A binder for this site on endoribonuclease YbeY, from Pseudomonadota, faces a chemically mixed surface. Exposed strands interleave charged and nonpolar side chains, and a neighboring loop sets carboxylates among proline, valine and leucine, so covering hydrophobic surface also brings the binder up against groups that are costly to take out of water.

Target sequence: MSPAGLLTRGAEIDIQRVSAAPAVTDAQIIDAVNAALRGRRETAELCVRIVATAEGQALNARYRGRDAATNVLSFPCDPGVAELPLLGDLVLCADVVAAEARAQGKTEADHYRHLIVHGVLHLLGYDHLSDDEAQIMEAAETAILAGLGVADPYAPTIDSTG

Starting minibinder, 83 residues: MEEIIERIVEVFKRIFGILGSFTPDRYFTRVARALREMSEEERRANIRELQRLLRRIAERHADNPEIQELIREALALLEELLQ

Backbone model:
Amino acid sequence: MSPAGLLTRGAEIDIQRVSAAPAVTDAQIIDAVNAALRGRRETAELCVRIVATAEGQALNARYRGRDAATNVLSFPCDPGVAELPLLGDLVLCADVVAAEARAQGKTEADHYRHLIVHGVLHLLGYDHLSDDEAQIMEAAETAILAGLGVADPYAPTIDSTG
Amino acid sequence: MEEIIERIVEVFKRIFGILGSFTPDRYFTRVARALREMSEEERRANIRELQRLLRRIAERHADNPEIQELIREALALLEELLQ
């Protein structure tokens, strides 16, 4: 075991509420992170940072080249320290999450959990640049969310009839 | 030793802050505690591992003079802790 594994046991999650986001509890955030990590990574250090639109827009512009706020950004840790338990950081924009939850007819808590699972899978190296990659990632998300009691985010109309 | 470890933690927080990490306080506080509590042989092994990792960061960020200076400082502090 590397010295990094000695320093961290399990998941250490730093929740930074720059925006309050009262619709999601710390326990729900922790459960979503742990559900995504289970079976994929034994130890992890990460931050879940919830921000206002201005900070979300600034980060998206700086790191993605888009002049708009987005729902979640994943910041993988520098590959030079892959031996450390530092997985990376997630930044969620509270206002965007709230607006999307309303538009999709879901609770904010469910939407946060979906986006957190999505972001953690990105930090673990999943991607959706091709159709094959998207199918694999979405299947993993759906399975993880089902274990949390969150409805399948990719089949809202069909899911409601089944 | 405690003074040197505290300085190392401060430098690491600055490096990882420039790298965009939001978690340095919690993690590096635990690193400091572990370094104080482990055996001298384990501490030396961990210090050498941290030095290797810092050199890898320096290679990846050769064009960032602030990171280069901070890594140089961190490497020197880690070497002093080995003495």

All structures and binding effects described here came from calculation, and none from experiment. In the starting model, helix 2 of the binder lay against the target's strands, while helix 3 met the target loop from Asp78 to Leu84. Each candidate was made by mutating the best design so far.

The first candidate combined Gly17→Glu, Phe22→Trp and Pro24→Gln, and gave a large predicted gain. Trp22 kept the phenylalanine's contacts with target Cys47, Arg49 and Asp89, including a backbone hydrogen bond to Asp89, and extended to target Leu59, Phe75 and Val91. The larger indole plausibly filled this partly nonpolar pocket more completely. Where neither earlier residue had made lasting contact, Gln24 rested against target Cys77 and Val81, and Glu17 formed a backbone hydrogen bond with target Tyr63, although binder Phe16 left the interface. The individual contributions could not be separated, and all three mutations were carried forward.

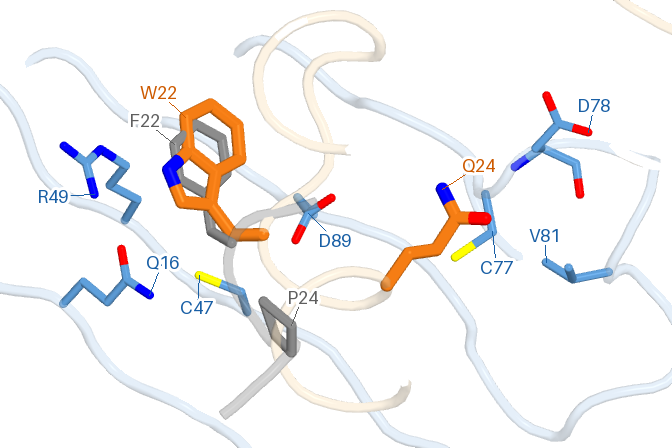
Phe22→Trp and Pro24→Gln near target Cys47, Arg49, Cys77, Val81 and Asp89, with old side chains in gray, new ones in orange and target residues in blue. Dashes in these pictures mark polar contacts in a single prediction; the discussion ignores those that don't recur across predictions.

With Ile18→Asp, Trp22→Leu, Arg56→Lys and Leu70→Ala, predicted affinity was lower. Leu22 no longer reached target Leu59, Phe75 or Val91, and Lys56 retained the salt bridge to target Glu83 but lacked the arginine's hydrogen bond to the backbone of target Gly80. Positions 18 and 70 had little or no contact with the target in either form. A less fully occupied pocket was a likely contributor, and the mutations were discarded.

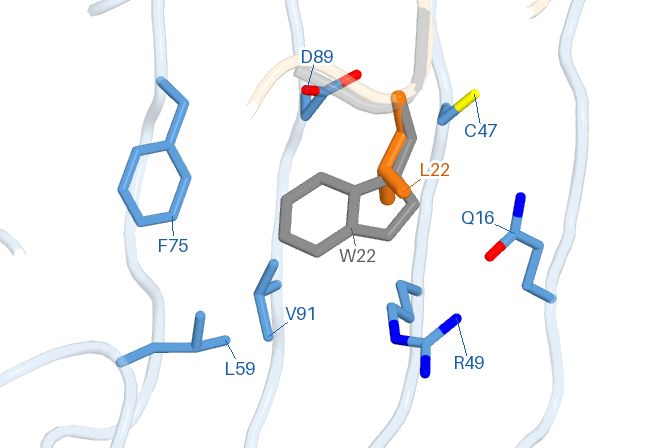
Trp22→Leu among target Cys47, Arg49, Leu59, Phe75, Asp89 and Val91.

A candidate carrying Glu17→Val, Trp22→Phe and Arg56→Lys scored far below the best design so far. Here Phe22 reached target Leu59, Phe75 and Val91 but gave up Cys47 and Arg49, suggesting that a single ring could cover only one side of the pocket at a time. The backbone hydrogen bond from position 17 to target Tyr63 and the salt bridge from position 56 to target Glu83 also disappeared, as did the packing of binder Gln24.

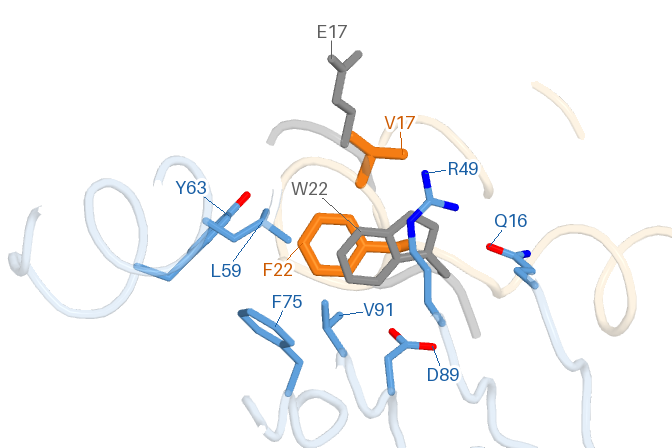
Trp22→Phe and Glu17→Val with target Leu59, Tyr63, Phe75, Asp89 and Val91.

Met38→Val alone produced a large predicted loss. Met38 lay in a binder loop and had no persistent contact with the target, yet the mutant could not be placed reliably on the site. The contacts did not explain this; a β-branched residue may have disturbed the turn between helices 2 and 3.

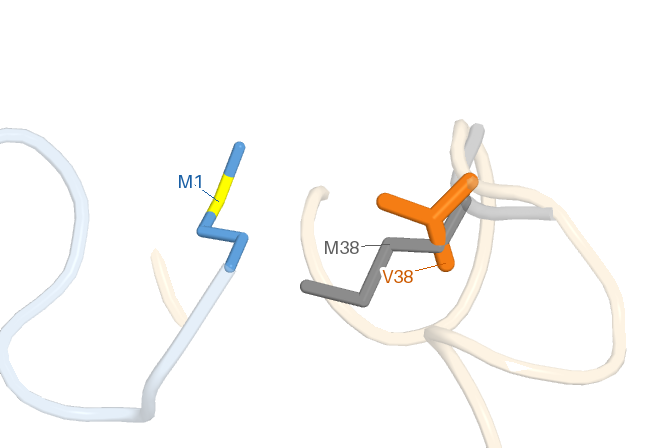
Met38→Val, overlaid on the earlier design's pose, with target Met1.

The combination of Val9→Ile, Leu19→Arg, Thr23→Val and Glu49→Arg was predicted to bind more tightly. In helix 1, Leu19 had only grazed target Tyr63, whereas Arg19 formed a salt bridge with target Asp78. In helix 3, binder Glu49 had sat near the like charge of target Glu83, and arginine turned that pairing into a salt bridge. Both changes plausibly suited the acidic loop. Val23 gave up the threonine's side-chain hydrogen bonds but kept the backbone bond to target Asp89 and fitted against target Glu45, Leu46 and Gly88. Ile9 stayed out of the interface. All four mutations were retained, with no single one shown to be responsible.

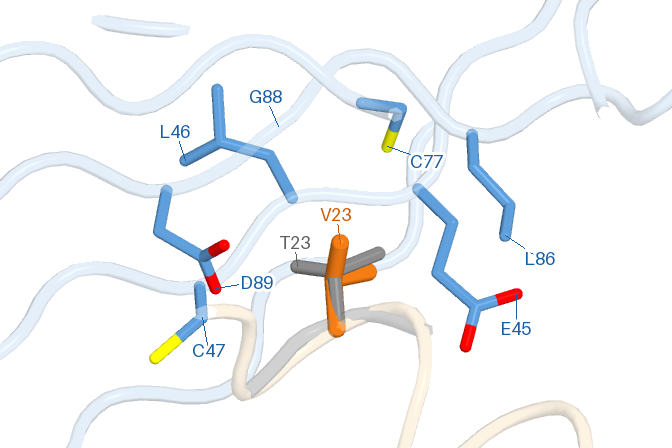
Thr23→Val beside target Glu45, Leu46, Cys47, Gly88 and Asp89.

Glu73→Arg was strongly disfavored by the calculation. This helix 4 position had no stable contact with the target, and the mutant yielded no dependable binding mode. The charge reversal might have upset the binder's own electrostatics, but the interface offered no direct explanation.

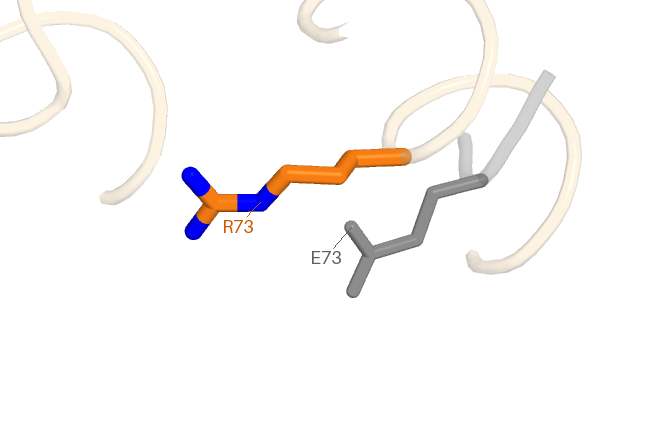
Glu73→Arg, overlaid on the earlier design's pose, with no target residue near enough to draw.

Together, Ile18→Glu, Ser21→Phe and Val23→Ser led to a predicted loss. Ser23 added hydrogen bonds to target Gly88 and Asp89, but of the valine's packing it kept only that with target Leu46. Phe21, like the serine before it, merely brushed target Asp89, and Glu18 found no steady partner. Elsewhere, binder Arg19 lost its salt bridge and Trp22 its contact with target Phe75. The new polar bonds apparently did not compensate.

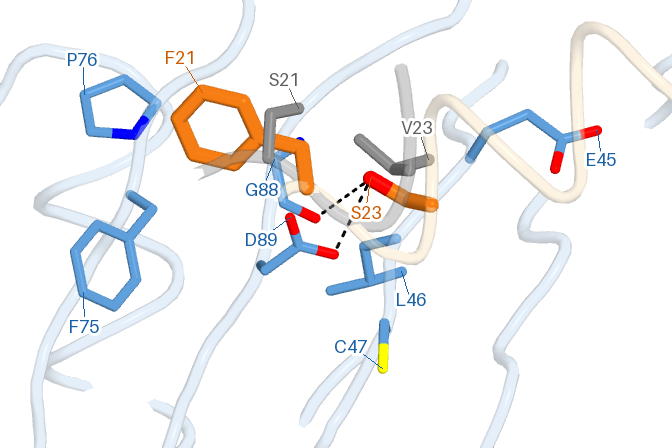
Val23→Ser and Ser21→Phe with target Glu45, Leu46, Phe75, Gly88 and Asp89.

Predicted affinity was much lower after Arg26→His. From helix 2, Arg26 had lain against target Asp14 and formed salt bridges with both Asp14 and Glu45. With histidine, the binder's placement became uncertain. Being shorter and mostly neutral, histidine probably could not span or balance these carboxylates.

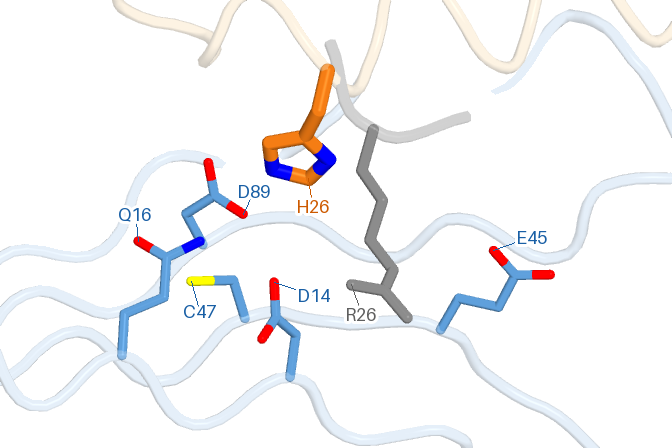
Arg26→His near target Asp14, Gln16 and Glu45.

The reversions Trp22→Phe, Val23→Thr and Arg49→Glu scored below the best design so far. Phe22 fell short of target Leu59, Phe75 and Val91, and binder Glu49 again faced target Glu83 with a like charge. Thr23 recovered its hydrogen bonds to the target strands, but these seemed insufficient to offset the smaller ring and the lost salt bridge.

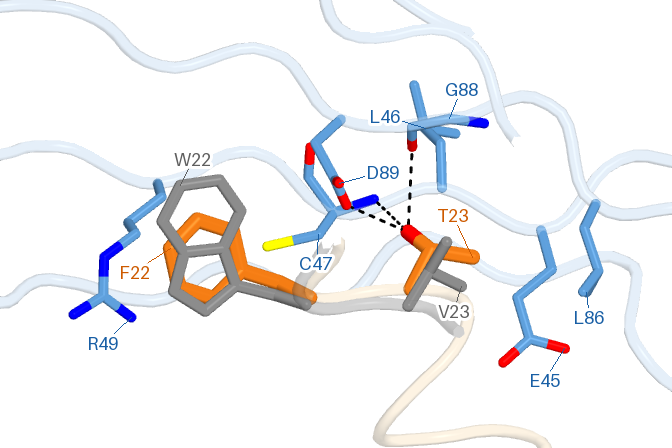
Val23→Thr and Trp22→Phe with target Glu45, Cys47, Arg49, Gly88 and Asp89.

Introducing Trp22→Lys, Gln24→Arg, Arg52→Tyr and Arg60→Trp caused a large predicted loss, and no trustworthy complex emerged. Previously, Trp22 had filled its pocket, Gln24 had hydrogen-bonded to the backbone of target Asp78, and Arg60 had leaned on target Pro79; Arg52 had no regular partner. Putting a charged lysine in place of the indole was a plausible cause, though the other mutations may have contributed.

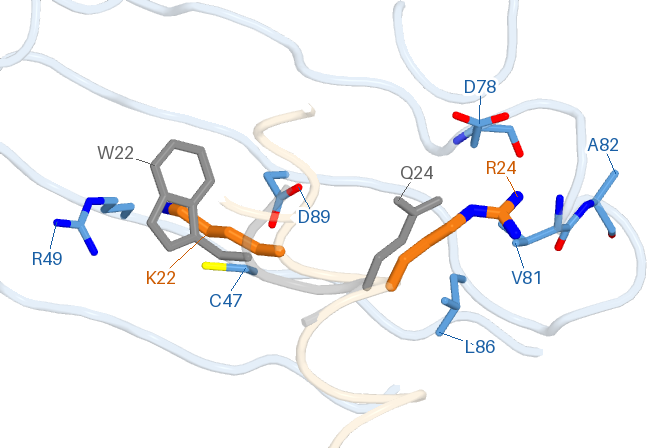
Trp22→Lys and Gln24→Arg, overlaid on the earlier design's pose, with target Cys47, Arg49, Asp78, Val81 and Asp89.

The candidate with Arg26→His, Tyr27→Pro, Leu53→Val and Arg60→Gln was predicted to bind far more weakly, and its position on the target was unresolved. Arg26→His had already had such an effect alone. In addition, proline removed a ring that had covered target Leu84 and Leu86 and could have distorted helix 2, while valine shortened a side chain that had met target Val81, Glu83 and Leu84. The effect of Gln60 near target Pro79 could not be judged.

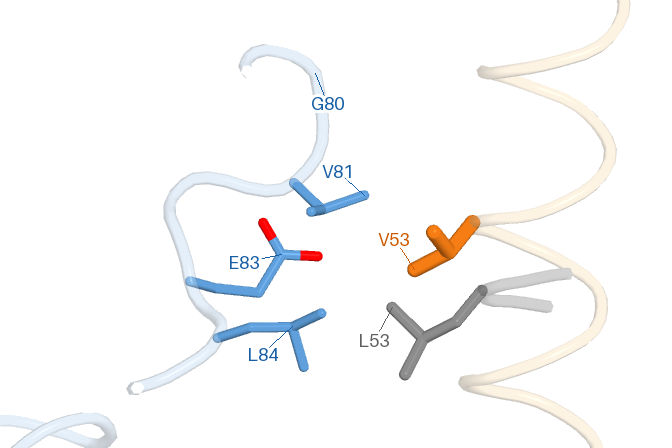
Leu53→Val beside target Gly80, Val81, Glu83 and Leu84.

Ile18→Asp on its own left predicted affinity essentially unchanged. Both residues only skimmed target Arg62, consistent with a tolerant position at the rim. Some contacts shifted elsewhere, including loss of the salt bridge between binder Arg49 and target Glu83, without evident net cost. Ile18 was kept.

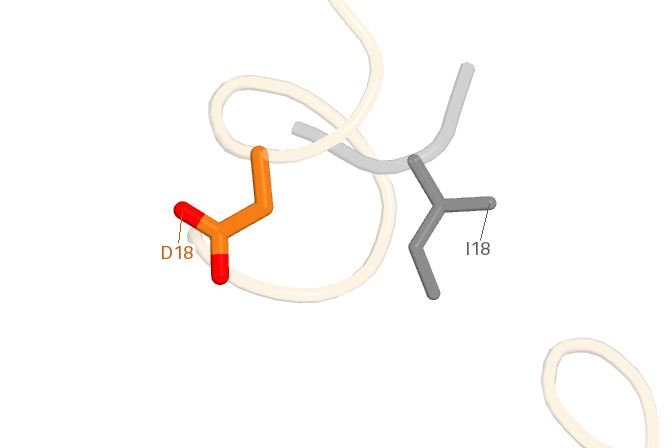
Ile18→Asp, with the old binder overlaid on the new pose and no target residue near enough to draw.

Leu53→Trp scored far below the best design so far. The helix 3 leucine had nestled against target Val81, Glu83 and Leu84, and with tryptophan the calculation did not settle on a credible arrangement. The indole was probably too bulky for the space between helix and loop.

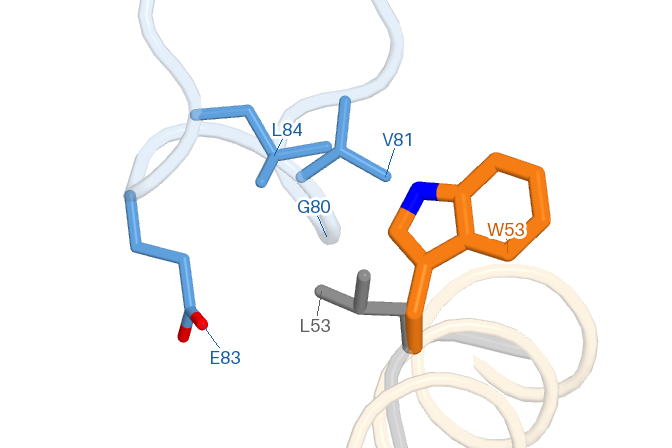
Leu53→Trp, overlaid on the earlier design's pose, with target Gly80, Val81, Glu83 and Leu84.

For Ile18→Val, Val23→Tyr, Arg56→Phe and Ile57→Val, predicted affinity was much lower, and the binding geometry was doubtful. Val23 had sat close against the target strands, where a tyrosine would probably be crowded. Phe56 could not reproduce the salt bridge to target Glu83, and Val57 trimmed a side chain that had touched target Asp78 and Val81. Position 18 was peripheral, but the loss could not be assigned to any one mutation.

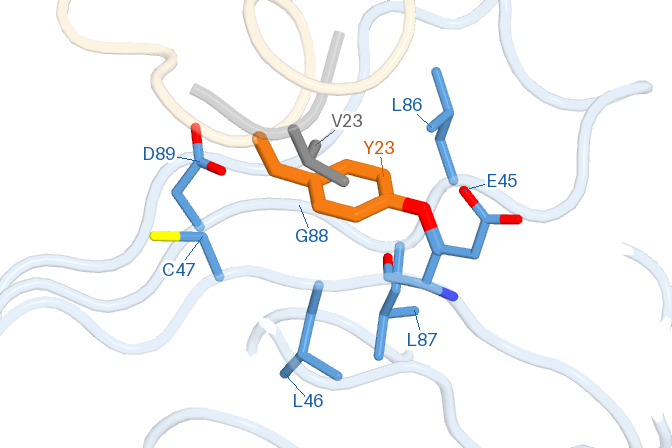
Val23→Tyr among target Glu45, Leu46, Leu86, Gly88 and Asp89.

Gln24→Phe resulted in a large predicted loss. The ring contacted target Cys77, Asp78, Val81 and Leu86, but could not make the glutamine's hydrogen bond to the Asp78 backbone. Binder Phe28 also lost contact with target Val81, and binder Leu53 with target Glu83. The ring thus appeared to gain its own packing at the expense of a polar anchor and of its neighbors' fit.

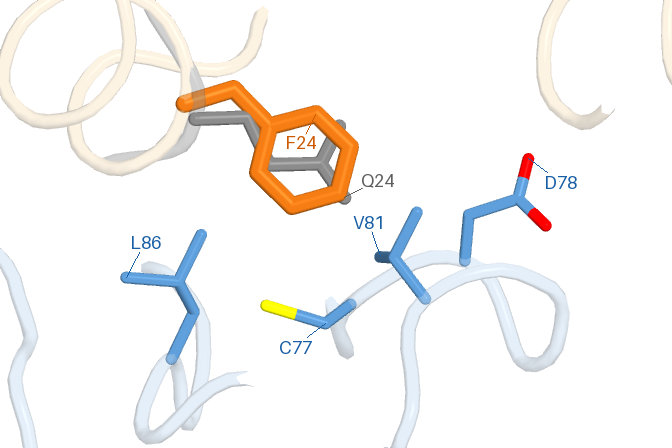
Gln24→Phe with target Cys77, Asp78, Val81 and Leu86.

The set Ser21→Ala, Phe28→Ser, Arg56→Gln and Arg60→Leu was heavily disfavored by the calculation, which gave no convincing complex. Ser21 had been marginal to the interface, but Phe28, Arg56 and Arg60 had engaged target Val81, Glu83 and Pro79, respectively. Removing an aromatic contact and two positive charges at once may have loosened the hold on the acidic loop.

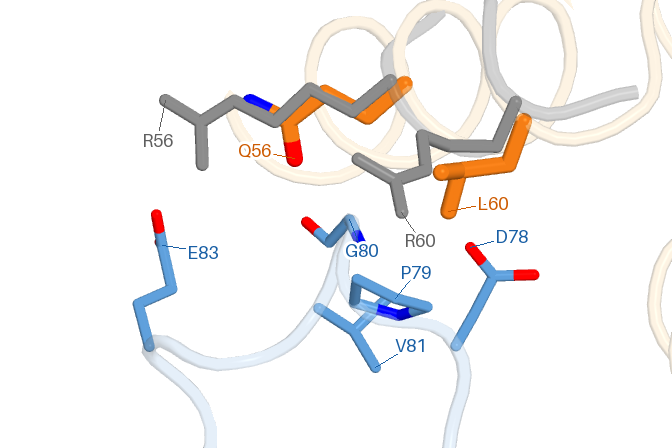
Arg56→Gln and Arg60→Leu, overlaid on the earlier design's pose, with target Asp78, Pro79, Gly80 and Glu83.

With Arg60→Asn, predicted affinity was higher. Near the end of helix 3, Asn60 preserved the contact with target Pro79 and added a hydrogen bond to the backbone of target Gly80. A short amide probably matched this stretch of backbone better than a long arginine that had no salt bridge in the preceding model. The backbone hydrogen bond with target Tyr63 also moved from binder Glu17 to Gly20. The mutation was adopted.

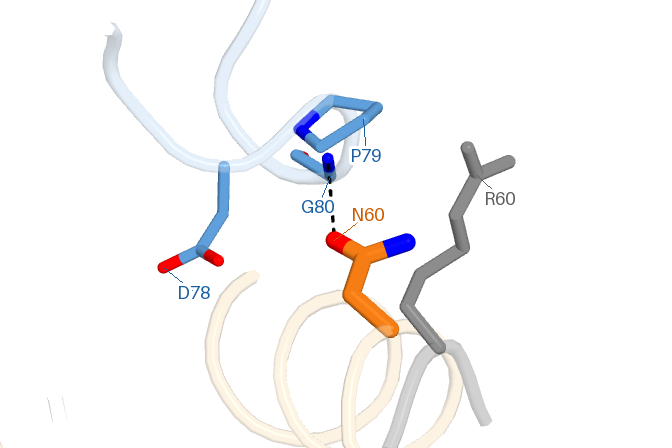
Arg60→Asn beside target Asp78, Pro79 and Gly80.

The best design overall carried Val9→Ile, Gly17→Glu, Leu19→Arg, Phe22→Trp, Thr23→Val, Pro24→Gln, Glu49→Arg and Arg60→Asn. It was predicted to bind far more tightly than the starting design, and its interface was modelled with confidence.

Final sequence: MEEIIERIIEVFKRIFEIRGSWVQDRYFTRVARALREMSEEERRANIRRLQRLLRRIAENHADNPEIQELIREALALLEELLQ

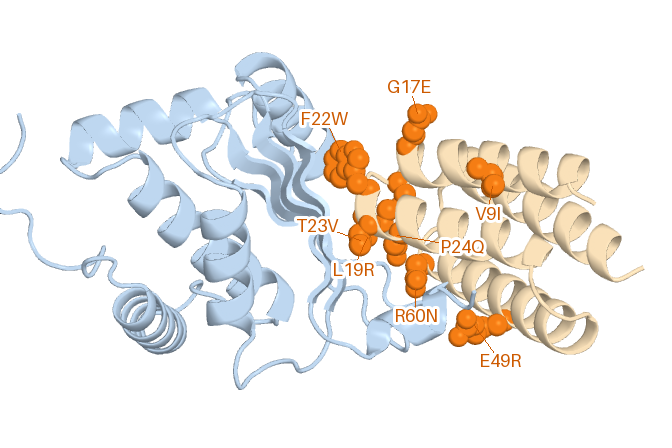
The whole final complex, with the target in pale blue, the binder in pale orange and side chains that differ from the start as orange spheres.

Taken together, the predictions favored a binder anchored through helix 2. Tryptophan at position 22 spanned the pocket from target Cys47 and Arg49 to Leu59, Phe75 and Val91. A compact residue such as valine at 23 lay against the strands, with the backbones of both positions bonded to target Asp89. Position 24 called for a hydrogen-bonding glutamine facing target Asp78, and position 26 for an arginine among target Glu12, Asp14 and Glu45. Along the target loop, the favored design placed Tyr27, Phe28, Leu53 and Ile57 over nonpolar side chains, arginines within reach of target Asp78 and Glu83, and a short amide at 60 against the backbone.

The calculations disfavored histidine at binder position 26 and large aromatic residues at 24 or 53, each tested alone. Smaller side chains at 22, serine or tyrosine at 23, and a carboxylate facing target Glu83 were also disfavored, although only tested alongside other mutations. Even away from the interface, the predictions favored keeping binder Met38 and Glu73 over the replacements tried.